Mutating an antibody Fv against an HxlR family regulator

The target was an HxlR family transcriptional regulator from Paenibacillus, or possibly one domain of it. The site combined a helical surface rich in charged residues with a largely hydrophobic patch on strands and a loop.

Target sequence: MTTAKSSNNYIPKTPLTIECNVEKTLEVLGGKWAFLVLRELFDGTQRFGALQRKITNVSPRALTSTLRHLEEHGVLERHVFPTVPVTVEYSLTPKGEDLHQILKEMKLWSAKWT

Starting Fv: VH: QVQLQESGAEVMKPGASVKISCKATGYEIIQYFMEWVKQRPGHGLEWIGEIDPAEGLTYYNEKFKGKATFTADTSSNTAYMQLSSLTSEDSAVYYCARFSREGAYWGQGTTLTVSS VL: DIELTQSPATLSVTPGDSVSLSCRASQSVSSYLHWYQQKSHESPRLLIKYATESVSGIPSRFSGSGSGTDFTLSINSVETEDFGMYFCQQRYNDTFTFGGGTKLEIK

Computed backbone of the complex, before any changes:
């Protein structure tokens, strides 16, 4: 008699981390300017200068970094047209459009509690 | 196929300026930022900065402000970096590169030697 | 600037060994960490993008792991063509930086 079962009652210290899908979303939204850029793009395609004028106090460097970040996450697309002068436009992808519901709920929460 | 072809090796005297070219084939440079990187033996790789040829935006690593100047000529599909007031510290291999979500492309490198 | 510290500086191995190269960032770079190989007199070659993502045309013996500040490049069963320099690069913030490199050499 006796097979002592190997005791697996202990949960390893190394996490079987259930990586929180919210953390991945926060990587997308976590930059200071990402929300504001997304908010403007929900109104349709925008150019760099328009975004800079609409987003108070964003520097060109911060805006460039934010747009690259969102593009790299597949949230927006940068479209370059070989016009004279060159035309550059930013618009949301389907993945980016899906964030609209999340931002709407954040806006409702803020309106209620602040 | 995407290729970045840099101009040939340069030997310069201290105090001079040099302009390195990077001609792209296989894509239009207005579609992507162009990056510039310095490599010295014993100092590894240093990012100099980048240019957006479409918007005309330039960003420099603080270490290279005043040393490097980026331009681009979209009609020739060529990016340029000018290095001014050369010293022996500027002797290095210089790369142009394109970094994007999908990967990276590098020029073959331009060797600059600054000696008196 | 985000400093990337690579260790070891040199790694001497025999072909067929499996090895791990470390890159540590001075602050979180999320997953915005890329690995390059550079052989003598050649341009850098991208091996792994975004810490863990494979790159087309790169042998499957190369793999990456980590996020935040601690990253590892693994080479399963090193081949003679793998000897050379390896660099990590972060593109998280406004100033891109590279690690100092690890030299992989034959024992």
């Amino acid at each position: 008699m006796t097979t002592a079962k190997s005791s697996n009652n202990y949960i390893p210290k190394t996490p079987l981390t259930i990586e929180c899908n919210v953390e991945k979303t926060l990587e997308v939204l976590g930059g200071k300017w990402a929300f504001l850029v997304l908010r403007e793009l929900f109104d349709g395609t925008q150019r760099f200068g328009a975004l800079q004028r609409k987003i108070t106090n964003v520097s060109p460097r911060a805006l460039t970094s934010t747009l690259r970040h969102l593009e790299e996450h597949g949230v927006l697309e940068r479209h370059v047209f070989p016009t004279v002068p060159v035309t550059v436009e930013y618009s949301l992808t389907p993945k980016g459009e899906d964030l609209h519901q999340i931002l709407k709920e954040m806006k409702l929460w803020s309106a209620k509690w602040t | 196929q995407v290729q970045l072809q840099e101009s040939g090796a340069e030997v310069m005297k201290p105090g001079a300026s040099v302009k390195i070219s990077c001609k792209a084939t296989g894509y239009e440079i207005i579609q992507y930022f162009m990056e510039w990187v310095k490599q010295r033996p014993g100092h590894g790789l240093e990012w100099i900065g980048e240019i957006d040829p479409a918007e005309g935006l330039t960003y420099y690593n603080e270490k290279f402000k005043g040393k490097a100047t980026f331009t681009a000529d979209t009609s020739s599909n060529t990016a340029y970096m000018q290095l001014s007031s050369l010293t022996s510290e500027d002797s290095a291999v210089y790369y142009c590169a394109r970094f994007s979500r999908e990967g990276a492309y590098w020029g073959q490198g331009t060797t600059l030697t600054v000696s008196s | 600037d985000i400093e990337l510290t690579q260790s070891p500086a040199t790694l001497s191995v025999t072909p067929g060994d499996s090895v791990s190269l470390s890159c540590r960032a001075s602050q979180s770079v999320s997953s915005y960490l890329h690995w390059y190989q550079q052989k003598s007199h050649e341009s850098p070659r991208l091996l792994i993008k975004y810490a863990t993502e494979s790159v087309s045309g790169i042998p499957s013996r190369f793999s990456g792991s980590g996020s935040g500040t601690d990253f590892t490049l693994s080479i399963n069963s090193v081949e003679t063509e793998d000897f050379g320099m390896y660099f990590c690069q972060q593109r998280y913030n406004d100033t891109f930086t590279f690690g100092g490199g690890t030299k992989l050499e034959i024992k």

The structures and binding effects described here all came from computation, not measurement. Numbering is sequential along each chain rather than by an antibody scheme. Antibody residues are marked heavy-chain or light-chain, and unmarked residues are the target's.

At the outset, heavy-chain I30 lay against V80, P82 and V86, while heavy-chain E50 and D52 formed salt bridges with R68 and R78, respectively. Heavy-chain Y59 and light-chain D94 met the helix around R61. Each mutant was compared with the best design so far, called the reference.

1. D to F at light-chain position 94 gave a predicted loss in affinity. This CDR-L3 aspartate had formed a salt bridge with R61 and a hydrogen bond with S65. The phenylalanine lay across R61, A62 and S65, and light-chain S30 gained a hydrogen bond to E27, but these apparently did not repay the lost polar contacts.

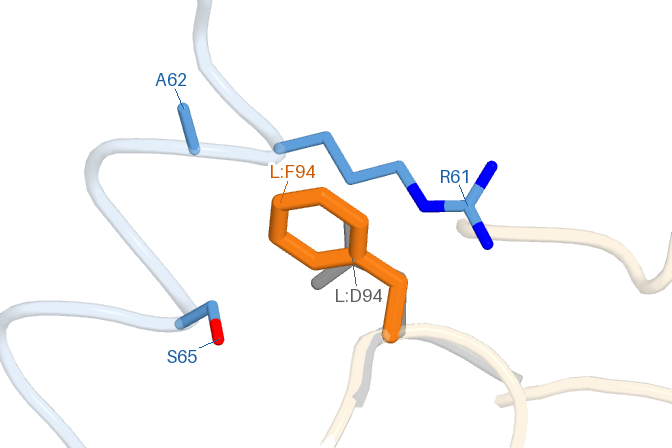
Light-chain D to F at position 94 with R61, A62 and S65, showing the old side chain in gray, the new in orange and target residues in blue. Here and below, any dashes link polar atoms that lie close in one sampled model; the discussion ignores those that don't recur across predictions.

2. The mutant with E to P at heavy-chain position 28, E to L at heavy-chain position 55 and D to F at light-chain position 94 was predicted to bind more avidly, and became the reference. Heavy-chain L55 in CDR-H2 kept the glutamate's contact with V88 and added F48, a plausible hydrophobic match. Heavy-chain position 28 made no lasting contact either way. Light-chain F94 sat as in mutant 1, adding a backbone hydrogen bond to R61.

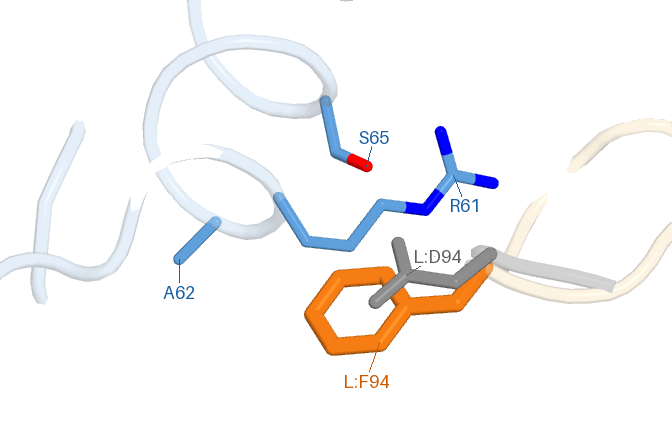
Light-chain D to F at position 94, beside R61, A62 and S65.

3. F to D at light-chain position 94 seemed to leave predicted affinity intact. The R61 salt bridge and S65 hydrogen bond returned, and light-chain F96 settled against R68. Since either residue served here, the previous gain probably came from one or both heavy-chain mutations. The reference kept its phenylalanine.

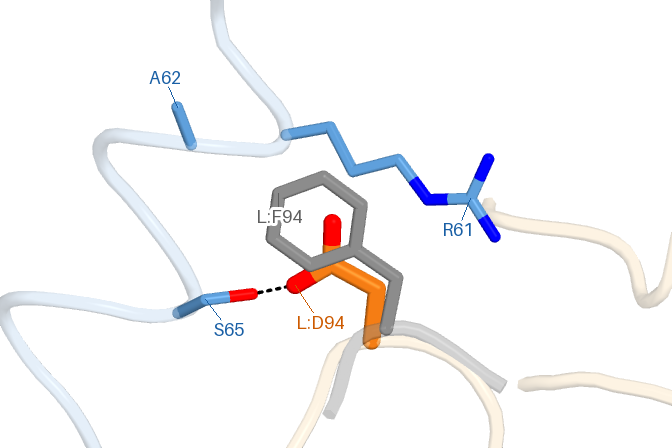
Light-chain F to D at position 94, with R61, A62 and S65.

4. With Y to H at heavy-chain position 59 and R to Q at heavy-chain position 101, modelled binding was far weaker than the reference's. Heavy-chain Y59 had rested on P60, R61 and T64, hydrogen bonding to T64 and the P60 backbone, while heavy-chain R101 in CDR-H3 lay against E72. The mutant could not be placed reliably. Shorter side chains may have fallen short of those partners, but neither mutation was tested alone.

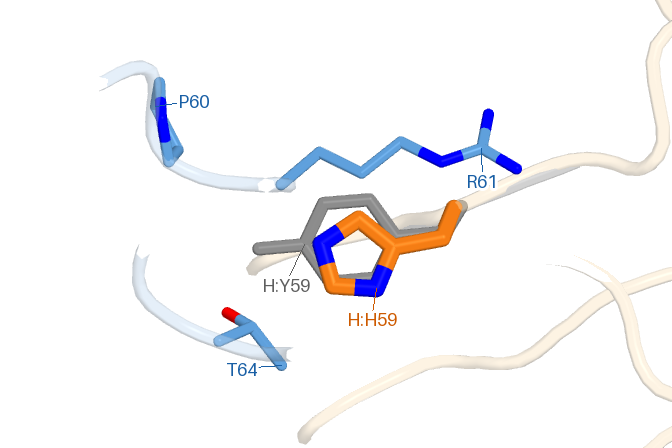
Heavy-chain Y to H at position 59, with P60, R61 and T64.

5. I judged L to F at heavy-chain position 57 a loser for predicted binding. Both side chains contacted F48, so the ring found no new partner, and light-chain F94 lost its backbone hydrogen bond to R61. The extra bulk in CDR-H2 may have shifted the fit.

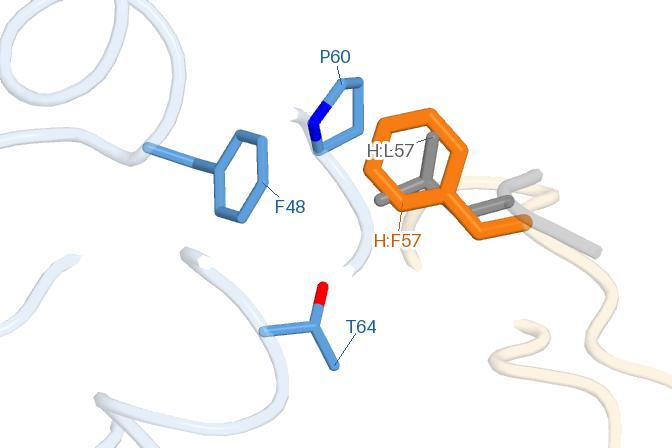
Heavy-chain L to F at position 57, with F48, P60 and T64.

6. I to Y at heavy-chain position 30, with S to A at light-chain position 30, gave essentially no change in computed affinity and was not kept. The CDR-H1 tyrosine covered V80, P82 and V86 as isoleucine had. The CDR-L1 alanine still touched E27 without the serine's hydrogen bond, and light-chain Y92 gained a backbone hydrogen bond to H69. The mutations may have been harmless or mutually offsetting.

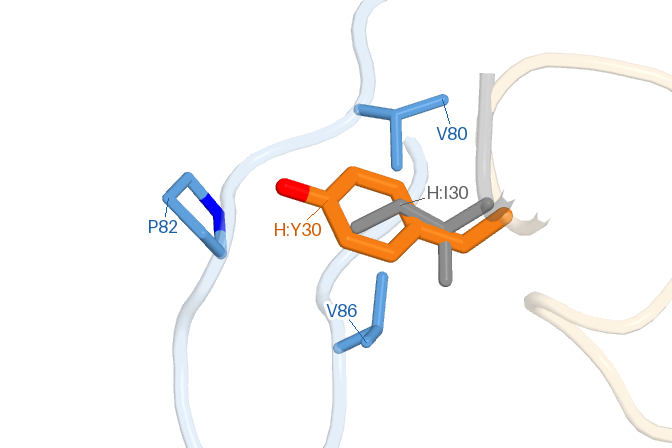
Heavy-chain I to Y at position 30, with V80, P82 and V86.

7. The mutant with A to F at heavy-chain position 54 was expected to bind far less avidly than the reference. This CDR-H2 alanine had only grazed R78, V80, V86 and V88. No dependable binding geometry emerged with phenylalanine, so I suspect those light contacts marked a space too tight for a ring.

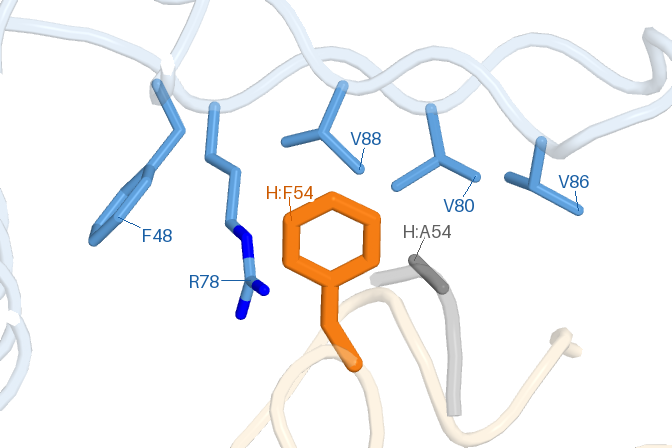
Heavy-chain A to F at position 54, with F48, R78, V80, V86 and V88.

8. A to W at heavy-chain position 54, R to H at heavy-chain position 101 and Y to R at light-chain position 32 together seemed to diminish predicted affinity sharply. Light-chain Y32 had hydrogen bonded to H69 and H73, and heavy-chain R101 had contacted E72. The new arrangement was uncertain. Crowding by tryptophan would fit mutant 7, though any of the three could have contributed.

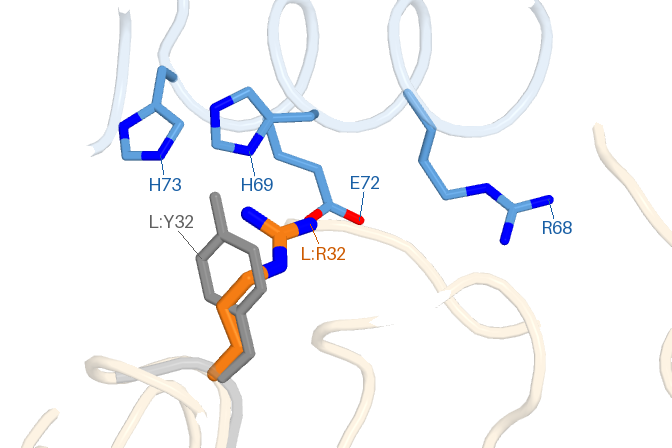
Light-chain Y to R at position 32, overlaid on the earlier design's pose, with R68, H69, E72 and H73.

9. Against the reference, Y to V at heavy-chain position 59 plus F to L at light-chain position 94 made modelled binding far weaker. Both rings had lain along the helix around R61, and without them the Fv found no convincing placement. Valine lacks tyrosine's reach and hydroxyl, a plausible cost, although the leucine's share was unknown.

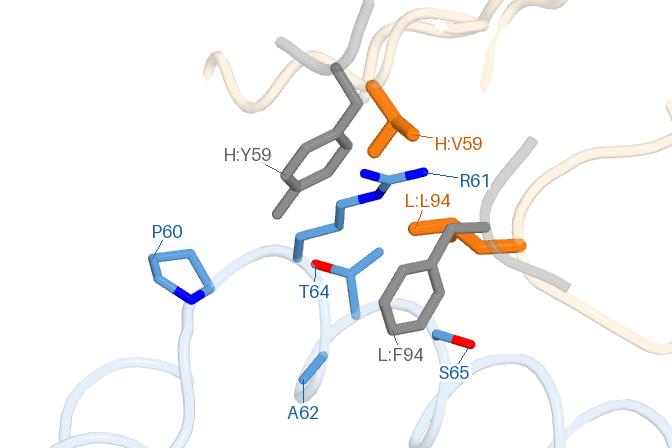
Heavy-chain Y to V at position 59 and light-chain F to L at position 94, with P60, R61, A62, T64 and S65.

10. I called Y to S at light-chain position 32 a winner for predicted binding, and it entered the reference. The CDR-L1 tyrosine had hydrogen bonded to H69 and H73 and leaned on H73, whereas serine merely brushed E72. Those contacts did not explain the gain. Perhaps a smaller residue let the rest of the interface seat better.

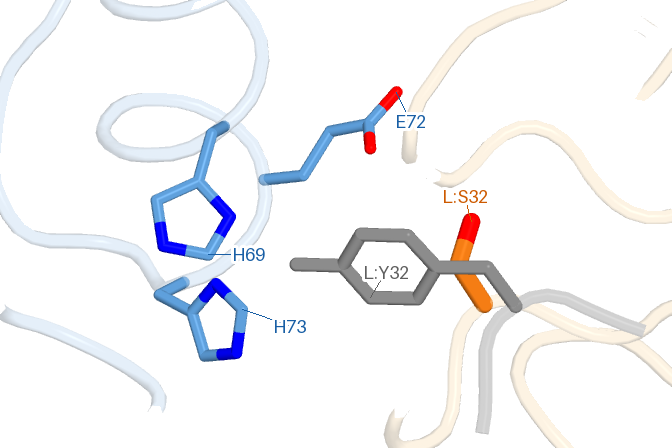
Light-chain Y to S at position 32, with H69, E72 and H73.

11. I to K at heavy-chain position 30, with L to E at heavy-chain position 55, produced a large computed loss in affinity. The isoleucine had covered V80, P82 and V86, and the leucine F48 and V88. No trustworthy complex emerged. Putting charges against these nonpolar surfaces probably carried a desolvation cost, which I could not divide between the mutations.

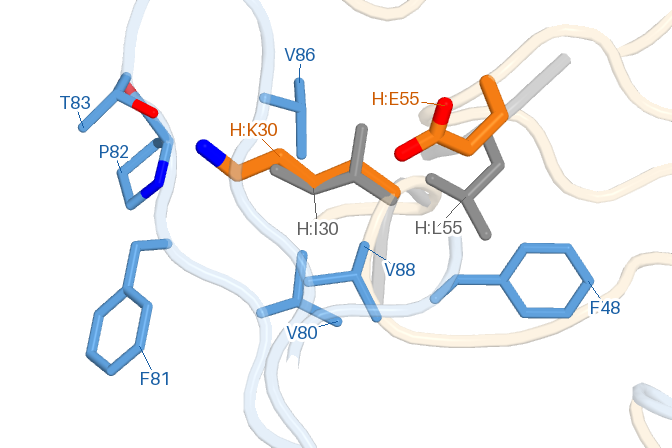
Heavy-chain I to K at position 30 and L to E at position 55, overlaid on the earlier design's pose, with F48, V80, P82, V86 and V88.

12. The mutant with D to N at heavy-chain position 52 was predicted to bind far less avidly than the reference. The CDR-H2 aspartate had formed a salt bridge with R78, and with asparagine the binding mode became uncertain. Because asparagine keeps roughly the size but drops the charge, this pointed to the ion pair as an anchor.

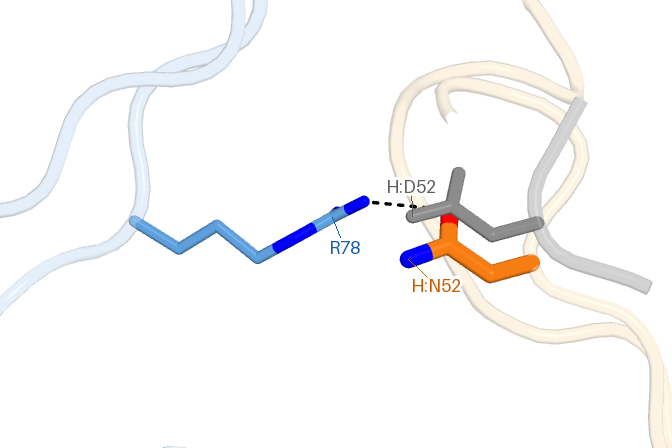
Heavy-chain D to N at position 52, with R78.

13. Three heavy-chain mutations, F to R at position 33, D to L at position 52 and R to A at position 101, seemed to diminish modelled affinity greatly. The original residues had, respectively, rested on T64, paired with R78 and hydrogen bonded to the E72 backbone. Their replacements could not be located with confidence. Losing the aspartate might have sufficed, given mutant 12, so this said little about the other two.

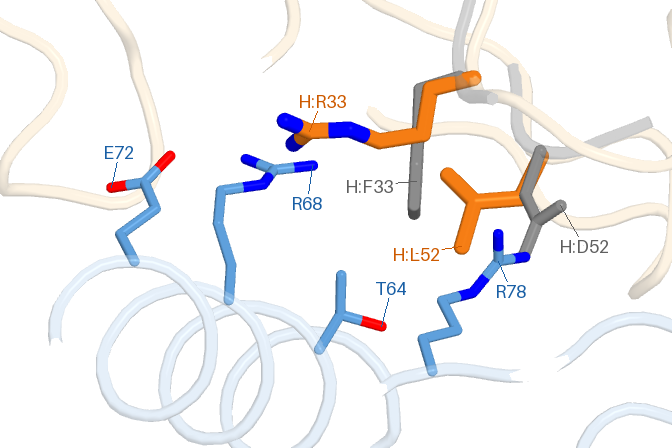
Heavy-chain F to R at position 33 and D to L at position 52, overlaid on the earlier design's pose, with T64, R68, E72 and R78.

14. With I to H at heavy-chain position 30, predicted binding was weaker than the reference's. Histidine held V80 but lost P82 and V86, and heavy-chain R101 lost its hydrogen bond to the E72 backbone. Tyrosine had covered the whole patch in mutant 6, so poorer hydrophobic coverage seemed a likelier cause than the presence of a ring.

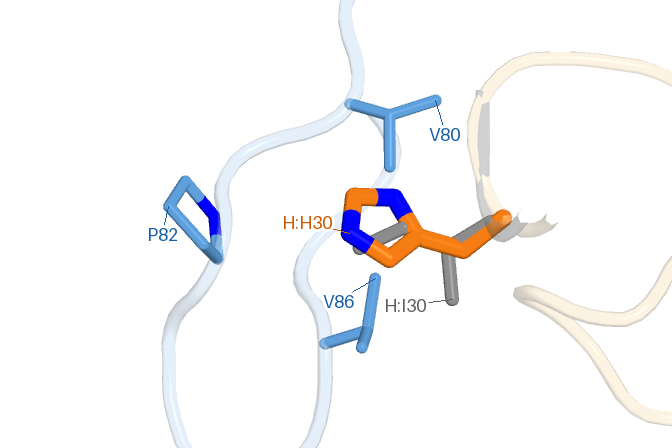
Heavy-chain I to H at position 30, with V80, P82 and V86.

15. I counted A to S at heavy-chain position 54 a loser for computed binding. Serine turned alanine's glancing contact with R78 into a hydrogen bond, but heavy-chain R101 again lost its bond to the E72 backbone. Even a hydroxyl may have been too bulky or too polar beside V80, V86 and V88.

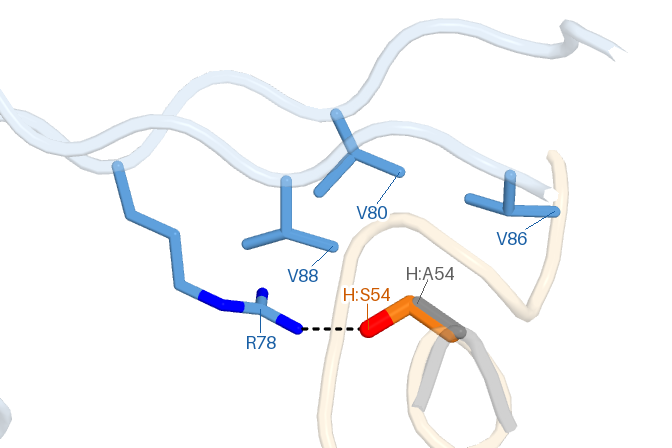
Heavy-chain A to S at position 54, with R78, V80, V86 and V88.

16. S to N at light-chain position 32, with T to Q at light-chain position 95, brought a predicted gain in affinity, and both entered the reference. Asparagine hydrogen bonded to E72, which serine had scarcely reached, while glutamine, like threonine, only skimmed R61. The new bond was the most plausible benefit, though it was not isolated. The gain came despite light-chain F94 losing A62 and light-chain R91 approaching the like-charged R68.

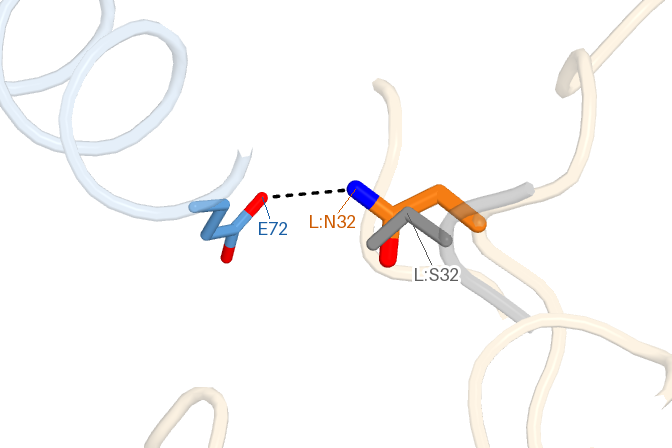
Light-chain S to N at position 32, with E72.

17. The mutant with F to D at light-chain position 94 and Q to T at light-chain position 95 was expected to bind less avidly than the reference. Where phenylalanine had simply leaned on R61, aspartate added a backbone hydrogen bond to it and a hydrogen bond to S65. Threonine stayed marginal, and heavy-chain E50 gained a salt bridge with R61. However, heavy-chain R101 let go of E72 entirely, which may have outweighed those additions.

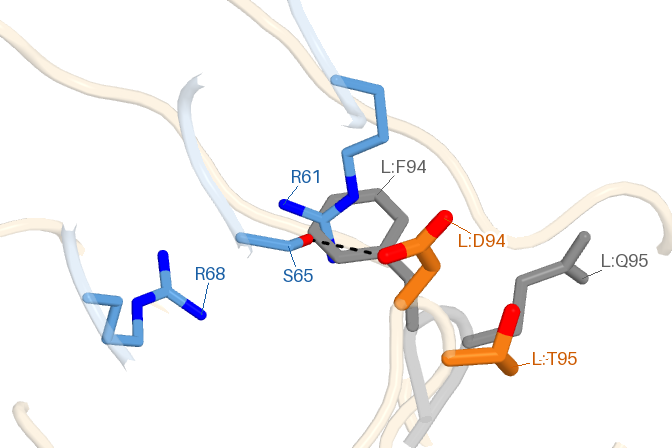
Light-chain F to D at position 94 and Q to T at position 95, with R61, S65 and R68.

Mutant 16 was the overall best, with a confidently modelled interface and far better predicted binding than the start. It carried heavy-chain P28 and L55 and light-chain N32, F94 and Q95.

Final Fv: VH: QVQLQESGAEVMKPGASVKISCKATGYPIIQYFMEWVKQRPGHGLEWIGEIDPALGLTYYNEKFKGKATFTADTSSNTAYMQLSSLTSEDSAVYYCARFSREGAYWGQGTTLTVSS VL: DIELTQSPATLSVTPGDSVSLSCRASQSVSSNLHWYQQKSHESPRLLIKYATESVSGIPSRFSGSGSGTDFTLSINSVETEDFGMYFCQQRYNFQFTFGGGTKLEIK

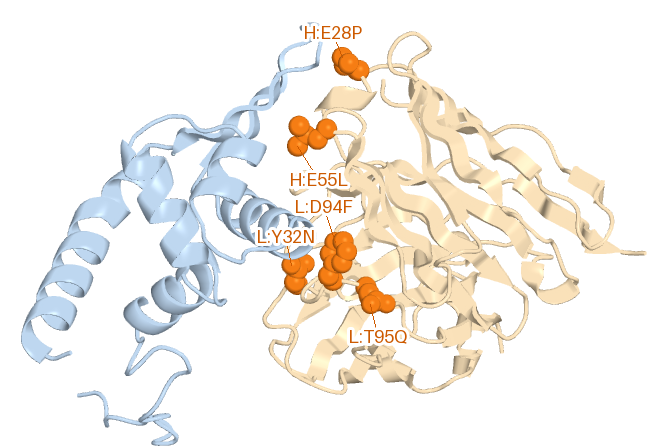
The whole final complex, with the target pale blue, the binder pale orange and side chains that differ from the start as orange spheres.

The predictions favored an interface carried mainly by heavy-chain residues: an acid at position 52 for R78, tyrosine at 59 for P60, R61 and T64, and a side chain at 30 that covered V80, P82 and V86. Leucines at heavy-chain positions 55 and 57 suited the surface around F48, with a small alanine at heavy-chain position 54. Heavy-chain E50 paired with R68 but was never varied.

Around E72, the favored design offered hydrogen bonds from heavy-chain R101 and light-chain N32 and Y50. At light-chain position 94, the preference between acid and ring depended on the surrounding sequence. The predictions argued against neutralizing heavy-chain D52, enlarging heavy-chain A54 or L57, and putting charged or small polar residues on the hydrophobic patch. An added hydrogen bond was no assurance of better predicted binding, particularly when contact with E72 was lost alongside it.